The target was an AlpA family transcriptional regulator from Hyphomicrobiales.

Target sequence: MTNFDQTKIGETGMNSTPYLTGPQVQQRFGISEMSLWRWANDDSLQFPKPMKIRGRKFYRLDEIERWEREQMEARA

Starting nanobody, numbered sequentially along its chain: QLQLVESGGGLVQAGGSMRLSCAASGTISDYNFGWHRQAPGKQRELVAKIVFTETTYDDSVKGRFTISRDNTKNTVYLQMNSLKVEDTAVYYCAARHLSRGGYEYWGQGTQVTVSS

This is the structural model for those sequences.
Amino acid sequence: MTNFDQTKIGETGMNSTPYLTGPQVQQRFGISEMSLWRWANDDSLQFPKPMKIRGRKFYRLDEIERWEREQMEARA
Amino acid sequence: QLQLVESGGGLVQAGGSMRLSCAASGTISDYNFGWHRQAPGKQRELVAKIVFTETTYDDSVKGRFTISRDNTKNTVYLQMNSLKVEDTAVYYCAARHLSRGGYEYWGQGTQVTVSS
């Protein structure tokens, strides 16, 4: 069976690239669905683009982690 | 343009507690926040920062101060416990937009005075 068993952050598969659903991204960043939509549609944020499967959006965990790290490294 | 207004400061005895609020003029979900303070004759210093749900603190306040945010109320908080005279300062709320090179916004500050 494949390495896409769709685990959340903190996955157990060390050599897999899991995906996050929209709700999982919302929970990770503490944002609403509307805020996630705005992030995905605001080019200035360079937020990771989701893939769409049967009407549902999926985000690559590694892209989300990279974007998140960039925000943490940007200091006020 | 995001406007920030701090409130909740005042006079408190050492050992006491105080909660600062930072009210934003608009939606805050696209911003990260920090609380800074400046004592008389000293440089402004970062006290606490919140990036999404991750918090970090200056060593001088760890275990005593807690930063939090409520995106539904467009407000950021600083809970200050076990206050010391050394915590006396003007406290400023600062926000930074998530965009690359995003602009920073600052409040006018609120005075916190800790008496012995």
């Amino acid at each position: 069976m494949t390495n896409f068993d769709q685990t959340k952050i903190g996955e157990t598969g060390m050599n897999s690239t899991p995906y996050l659903t929209g709700p999982q991204v919302q929970q990770r960043f503490g944002i609403s669905e509307m805020s996630l939509w705005r992030w995905a549609n605001d080019d200035s944020l360079q937020f990771p683009k989701p893939m769409k499967i049967r009407g549902r959006k999926f985000y690559r965990l590694d892209e989300i982690e990279r974007w998140e790290r960039e925000q943490m490294e940007a200091r006020a | 343009q995001l406007q920030l207004v701090e409130s909740g400061g005042g006079l408190v005895q050492a050992g006491g507690s105080m909660r600062l609020s930072c009210a934003a003029s608009g939606t805050i979900s696209d911003y990260n926040f920090g609380w800074h303070r400046q004592a008389p004759g000293k440089q402004r210093e970062l006290v606490a920062k919140i990036v999404f749900t991750e918090t970090t603190y200056d060593d001088s306040v760890k275990g005593r101060f807690t930063i939090s945010r409520d995106n539904t109320k467009n407000t950021v908080y600083l809970q200050m416990n076990s206050l010391k005279v050394e915590d006396t300062a003007v406290y400023y709320c600062a926000a930074r937009h998530l965009s690359r090179g995003g602009y920073e916004y600052w409040g006018q500050g609120t005075q916190v005075t800790v008496s012995s």

All structures and changes in binding were computed, and none was measured.

The first mutant combined S99I and E104F in the binder's CDR3 and ranked lower than the starting design, which remained the incumbent. Ser99 had rested against target Ser44, while Glu104 had only grazed target Arg75 and Ala76. With both polar side chains replaced by larger, hydrophobic ones, the complex could not be modelled reliably, so the loss could not be traced to either swap.

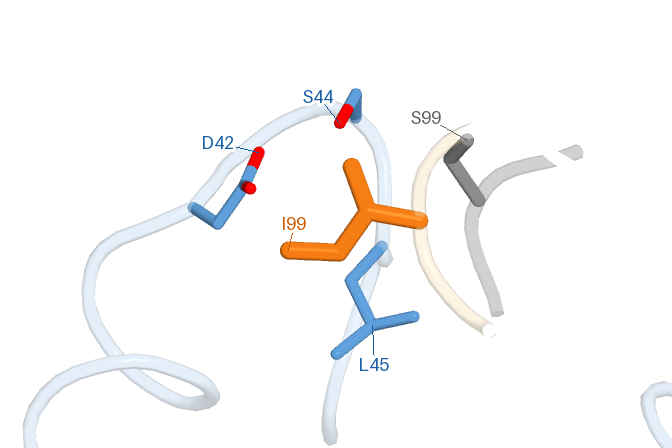
S99I beside target Asp42, Ser44 and Leu45, with the old side chain gray, the new one orange and target residues blue. In every panel, a dashed line is a polar contact in that particular model; the discussion ignores those that don't recur across predictions.

Pairing S99G with E104D left the ranking about the same, and neither swap was kept. Gly99 gave up serine's contact with target Ser44 but hydrogen-bonded through its backbone to target Gln71, whose own backbone gained a bond from binder Arg96. The shorter Asp104 made no lasting contact. These small gains and losses may have offset one another.

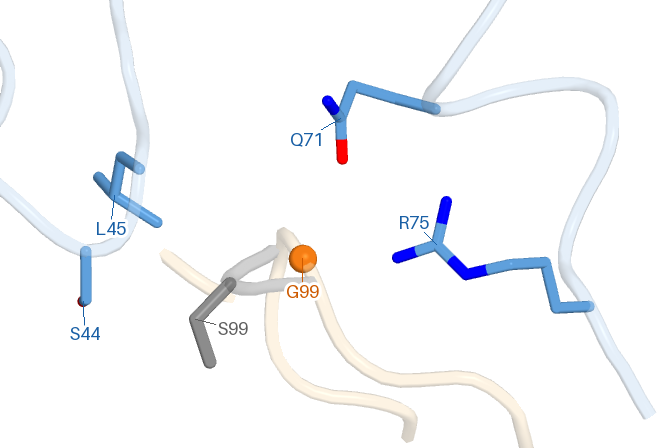
S99G with target Ser44, Leu45, Gln71 and Arg75.

The mutant carrying F52V and S99G ranked lower than the incumbent. Phe52, in CDR2, had sat among target Phe29, Trp39, Trp67, Glu68 and Gln71, a patch rich in aromatic rings. No dependable binding arrangement emerged for the mutant. A short, branched valine might fill that patch poorly, and S99G had been tolerated in another pairing, but F52V was not tested alone.

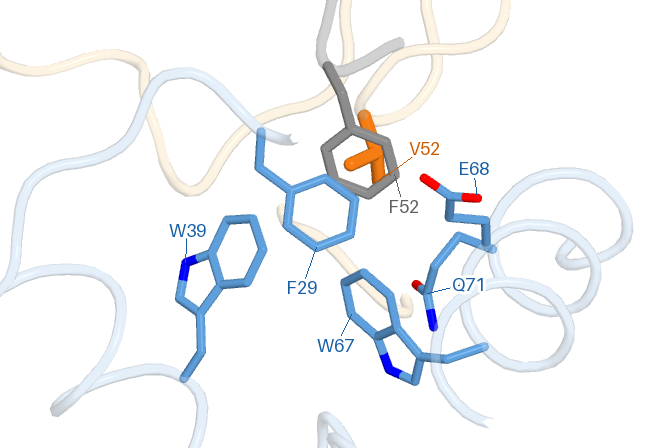
F52V among target Phe29, Trp39, Trp67, Glu68 and Gln71.

On its own, E104D made no appreciable difference to the ranking and was dropped. Shortening the acidic side chain preserved a glancing contact with target Arg75 and removed the one with Ala76. Neither acid appeared to contribute much from this peripheral position.

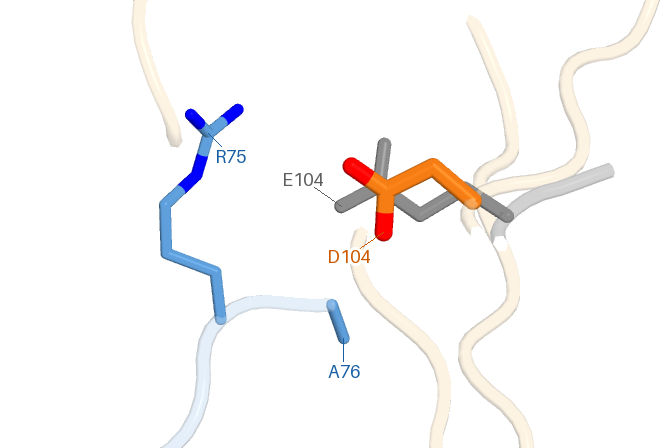
E104D near target Arg75 and Ala76.

With S29D in CDR1, the design ranked higher and became the incumbent. Ser29 had hydrogen-bonded to target Ser35 and Arg38. Asp29 lay against target Ile31 and Ser35, kept a hydrogen bond to Ser35 and added bonds to the backbone and side chain of Ser32. A carboxylate readily accepts hydrogen bonds from hydroxyls and backbone amides, which probably suited this junction of loop and helix.

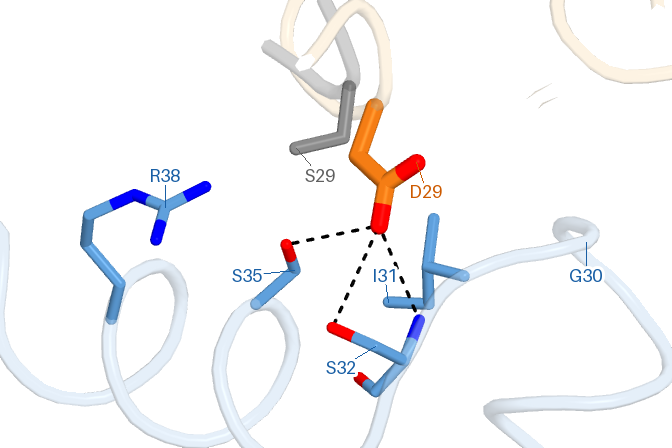
S29D with target Ile31, Ser32, Ser35 and Arg38.

The CDR3 swap R100N ranked level with the incumbent and was not retained. Neither arginine nor asparagine engaged the target consistently, so removing the positive charge apparently mattered little at this position.

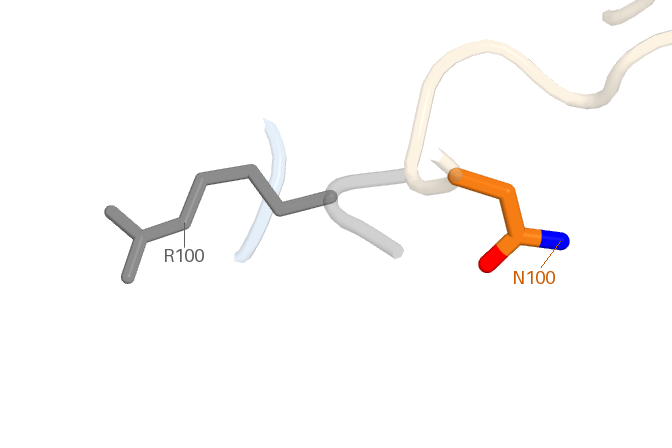
R100N, with the old binder laid onto the new pose and no target residue close enough to draw.

T27G, in CDR1, left the ranking essentially unchanged, and the incumbent stood. Threonine's faint contacts with target Ser35 and Arg38 disappeared, as did the bond from binder Asp29 to the side chain of target Ser32. Elsewhere, binder His36 hydrogen-bonded to the backbone of target Ala76, while target Gln71 gained packing from binder Val51 and a backbone bond from binder Leu98. The rearrangement brought no net benefit.

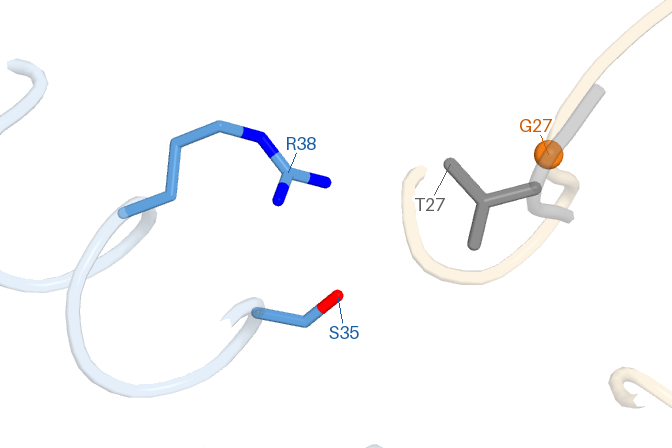
T27G beside target Ser35 and Arg38.

Together, the CDR2 swaps K49D and E54F ranked higher, and both were carried forward. Lys49 had merely brushed target Met72 and Ala76, whereas Asp49 formed a salt bridge with target Arg75. Phe54 kept glutamate's contact with target Met72 and also leaned on Glu68. Charge pairing at position 49 and broader packing at position 54 were both plausible contributors, but their effects were not separated. The gain came despite binder Asp29 losing its bond to the side chain of target Ser32.

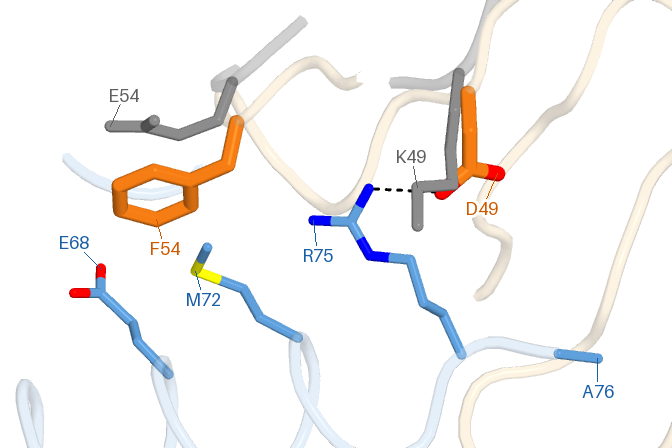
K49D and E54F with target Glu68, Met72, Arg75 and Ala76.

The D29I mutant ranked lower. Isoleucine still touched target Ile31, but its hydrocarbon side chain could not reproduce aspartate's hydrogen bonds to target Ser35 and the Ser32 backbone. Asn71 in the binder's framework also lost its bond to the backbone of target Gly30. A new bond from binder Arg96 to the backbone of target Gln71 evidently did not compensate, suggesting that polar contacts mattered more than hydrophobic bulk at position 29.

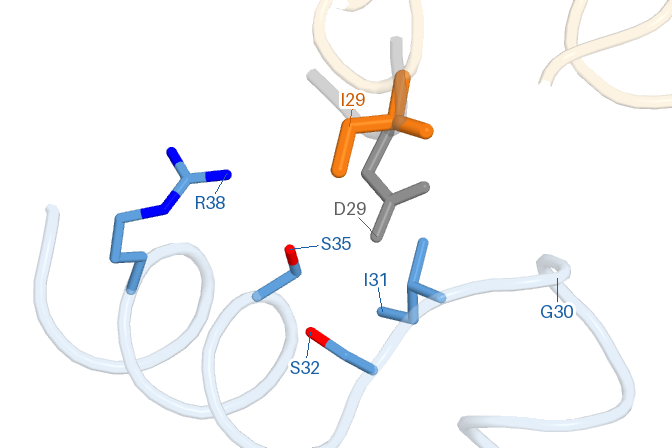
D29I alongside target Gly30, Ile31, Ser32 and Ser35.

Introducing G101S into CDR3 produced a mutant that ranked higher and took over as the incumbent. Gly101 had made no persistent contact, and Ser101 only skimmed target Ala74 and Arg75. Such light contacts did not explain the improvement. Serine may have restrained the loop, since it allows fewer backbone conformations than glycine.

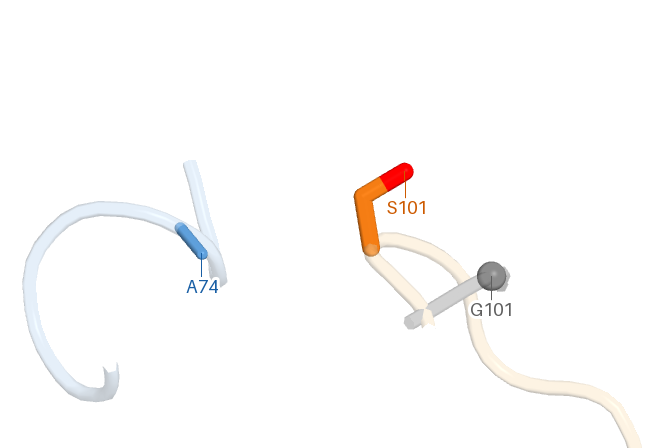
G101S next to target Ala74.

F54R ranked lower than this incumbent, in which Phe54 lay against target Met72 alone. Arg54 reached both Met72 and Glu68 without forming a salt bridge, and binder Val51 lost its packing against target Arg75. Touching more of the target was therefore not enough. The lost packing, or an added positive charge in the region of Arg75, might have accounted for the decline.

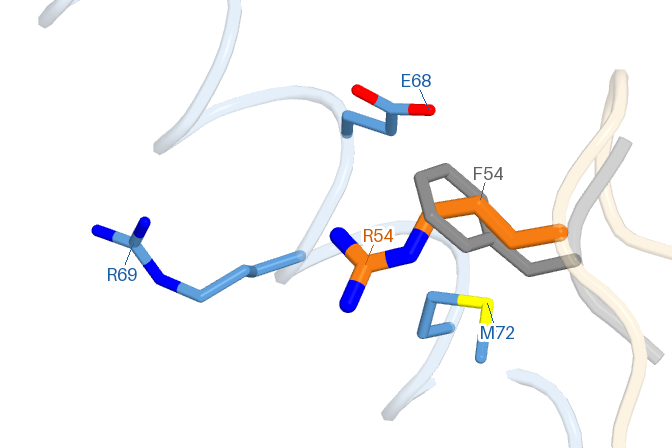
F54R with target Glu68, Arg69 and Met72.

The single swap F52M ranked lower. Methionine preserved the contacts with target Phe29, Trp67, Glu68 and Gln71 but no longer reached Trp39. Binder Asp49 also stopped packing against target Arg75, while binder Asn71 settled against target Gly30. The slender, flexible side chain seemed to cover the aromatic patch less effectively, with Trp39 the conspicuous omission.

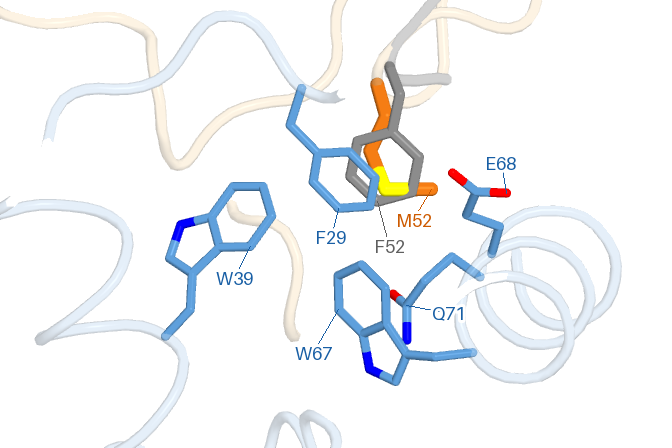
F52M amid target Phe29, Trp39, Trp67, Glu68 and Gln71.

When F52L was combined with F54S, the mutant ranked higher and replaced the incumbent. Leu52 relinquished target Phe29 but held Trp39, Trp67, Glu68 and Gln71. Ser54 stayed against target Met72 and gained a backbone hydrogen bond to Arg75, although binder Arg96 ceased to pack against that arginine. Neither swap could be credited alone, but an aromatic ring was evidently dispensable at both positions in this combination. Comparison with methionine suggested that covering target Trp39 mattered more than covering Phe29.

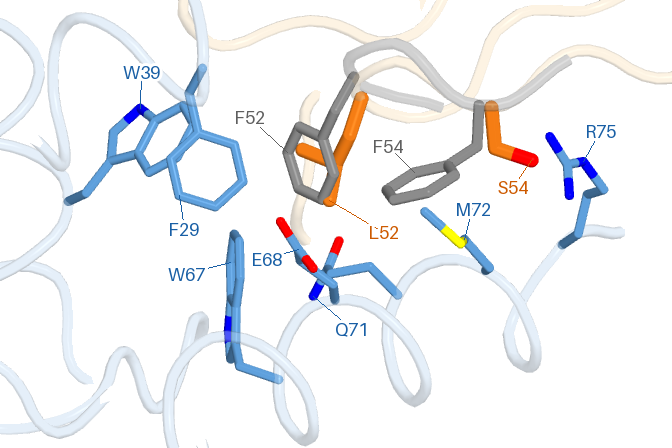
F52L and F54S with target Phe29, Trp39, Trp67, Met72 and Arg75.

With S99Y, the design ranked lower. Ser99 had been in loose contact with target Ser44 and Leu45, and tyrosine packed more fully against Leu45, so the contacts offered no clear cause. Together with the earlier mutant containing Ile99, the result hinted that this part of CDR3 accommodated bulk poorly.

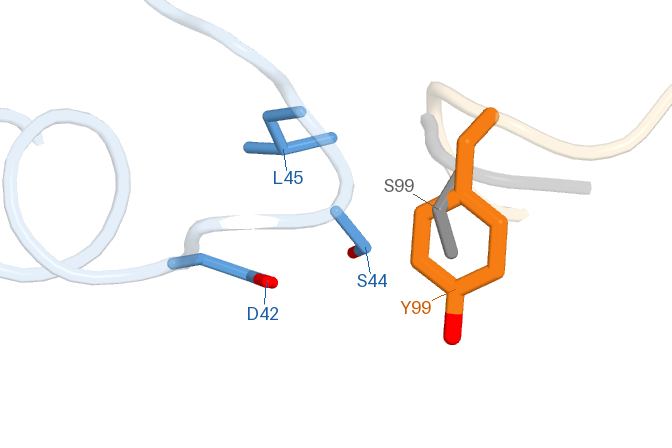
S99Y near target Asp42, Ser44 and Leu45.

A mutant bearing D49K and S99G ranked lower than the incumbent. Restoring lysine replaced the packing and salt bridge with target Arg75 by a hydrogen bond to its backbone. Gly99 traded light contacts with target Ser44 and Leu45 for a backbone bond to Arg75, while binder Ser54 lost its own bond to that residue. Because S99G had been tolerated alongside E104D, the broken charge pair was the likelier cause, although it was not isolated.

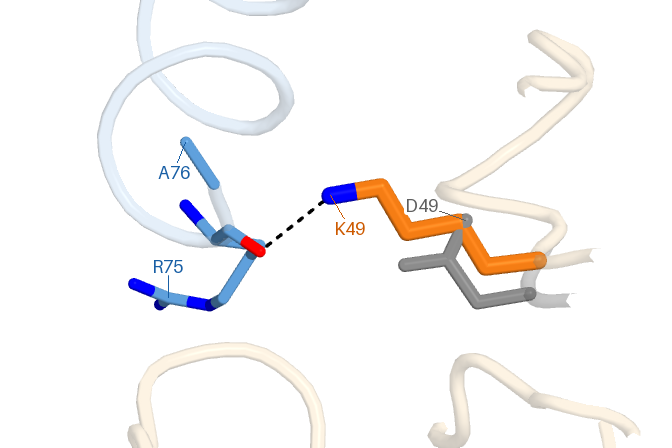
D49K beside target Arg75 and Ala76.

The ranking held steady with T56V in CDR2, and the swap was set aside. Valine, similar to threonine in shape but lacking its hydroxyl, kept the contact with target Arg75 and added Met72. Binder Leu98 gained a backbone bond to target Gln71. In exchange, binder Ser54 lost its contacts with target Met72 and Arg75, and binder Arg96 brought its positive charge close to that of Arg75. The changes appeared to cancel.

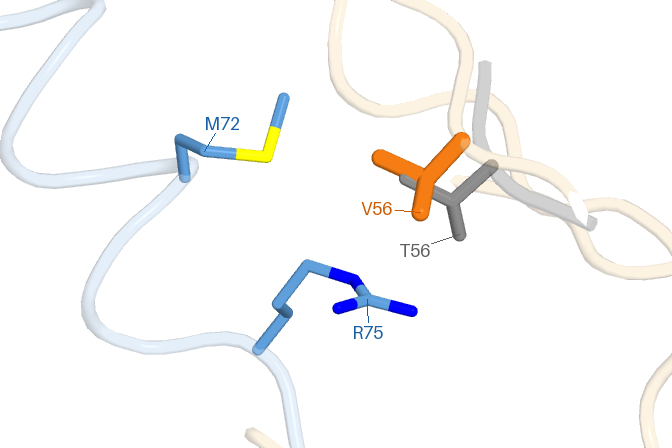
T56V with target Met72 and Arg75.

D29G ranked far lower. Without a side chain, position 29 lost its hydrogen bonds to target Ser35 and the Ser32 backbone, and its packing dwindled to marginal contacts with target Ile31 and Trp39. Losing both bonding and packing, perhaps with added flexibility in CDR1, probably explained the size of the drop.

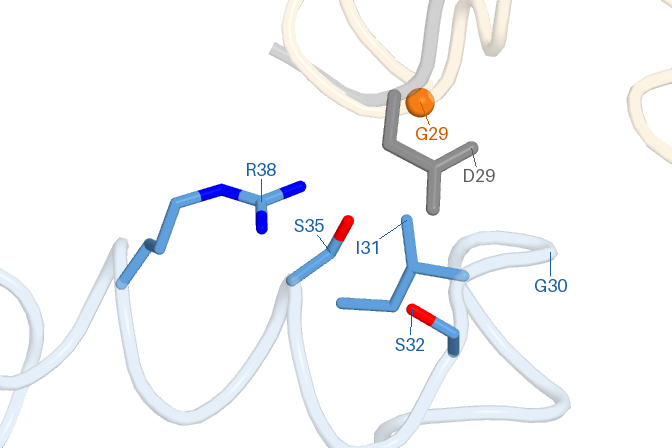
D29G near target Ile31, Ser32, Ser35 and Arg38.

At the same position, D29W ranked much lower than the incumbent. Tryptophan lay against target Ser32 and Ser35, and binder Ser99 gained packing against target Ser44, but aspartate's hydrogen bonds and its contact with target Ile31 were gone. With glycine, isoleucine and tryptophan all falling short, the site appeared to favor a compact hydrogen-bond acceptor over mere filling of space.

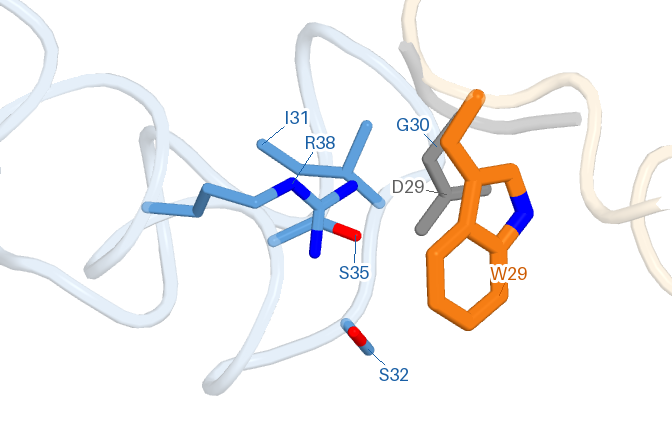
D29W alongside target Ile31, Ser32, Ser35 and Arg38.

The neighboring CDR1 swap D30T ranked far lower. Asp30 had formed a salt bridge with target Arg38 and a hydrogen bond with Trp39, whereas the neutral threonine scarcely reached either. Binder Asp29 took up a salt bridge with Arg38 and a backbone bond to Trp39, but abandoned target Ile31 and the Ser32 backbone. Binder Leu52 also gained contact with target Met72. One aspartate apparently could not serve both sites.

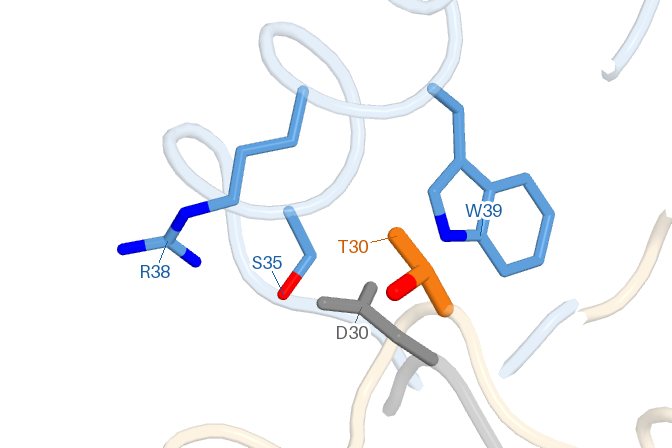
D30T with target Ser35, Arg38 and Trp39.

The best design overall was the incumbent established by F52L and F54S. It differed from the starting nanobody by S29D, K49D, F52L, E54S and G101S, ranked far higher than it, and had a confidently predicted interface.

Final sequence: QLQLVESGGGLVQAGGSMRLSCAASGTIDDYNFGWHRQAPGKQRELVADIVLTSTTYDDSVKGRFTISRDNTKNTVYLQMNSLKVEDTAVYYCAARHLSRSGYEYWGQGTQVTVSS

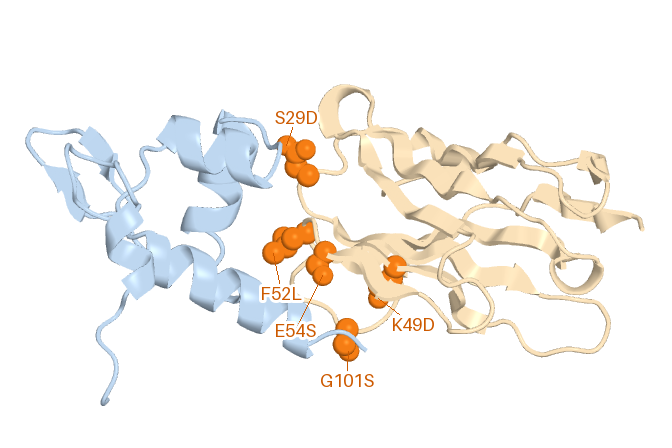
The whole final complex, with the target pale blue, the binder pale orange and side chains that differ from the start as orange spheres.

Against this target, the predictions favored adjacent aspartates in the binder's CDR1. Asp29 hydrogen-bonded to target Ser35 and the Ser32 backbone, while Asp30 engaged target Arg38 and Trp39. In CDR2 they favored designs with an acid at position 49 opposite target Arg75 and a hydrophobic side chain at position 52 able to reach target Trp39 as well as Trp67. Leucine served there when accompanied by Ser54. Binder Val51, Ser54 and Thr56 supplied compact packing around target Met72 and Arg75, binder Asn71 bonded to the backbone of target Gly30, and binder Leu98 covered target Trp39 and Leu45. Serine was preferred to glycine at binder position 101, for reasons the contacts left open.

The predictions argued most strongly against replacing either CDR1 aspartate. They also disfavored methionine at binder position 52, arginine at 54 and tyrosine at 99, with less direct evidence from paired swaps against valine at 52 and lysine at 49. The conservative swaps at 56 and 104, and the changes at the peripheral positions 27 and 100, offered no advantage. Predicted binding appeared to depend more on matched charges, hydrogen bonds and a well-fitted hydrophobic contact than on larger side chains.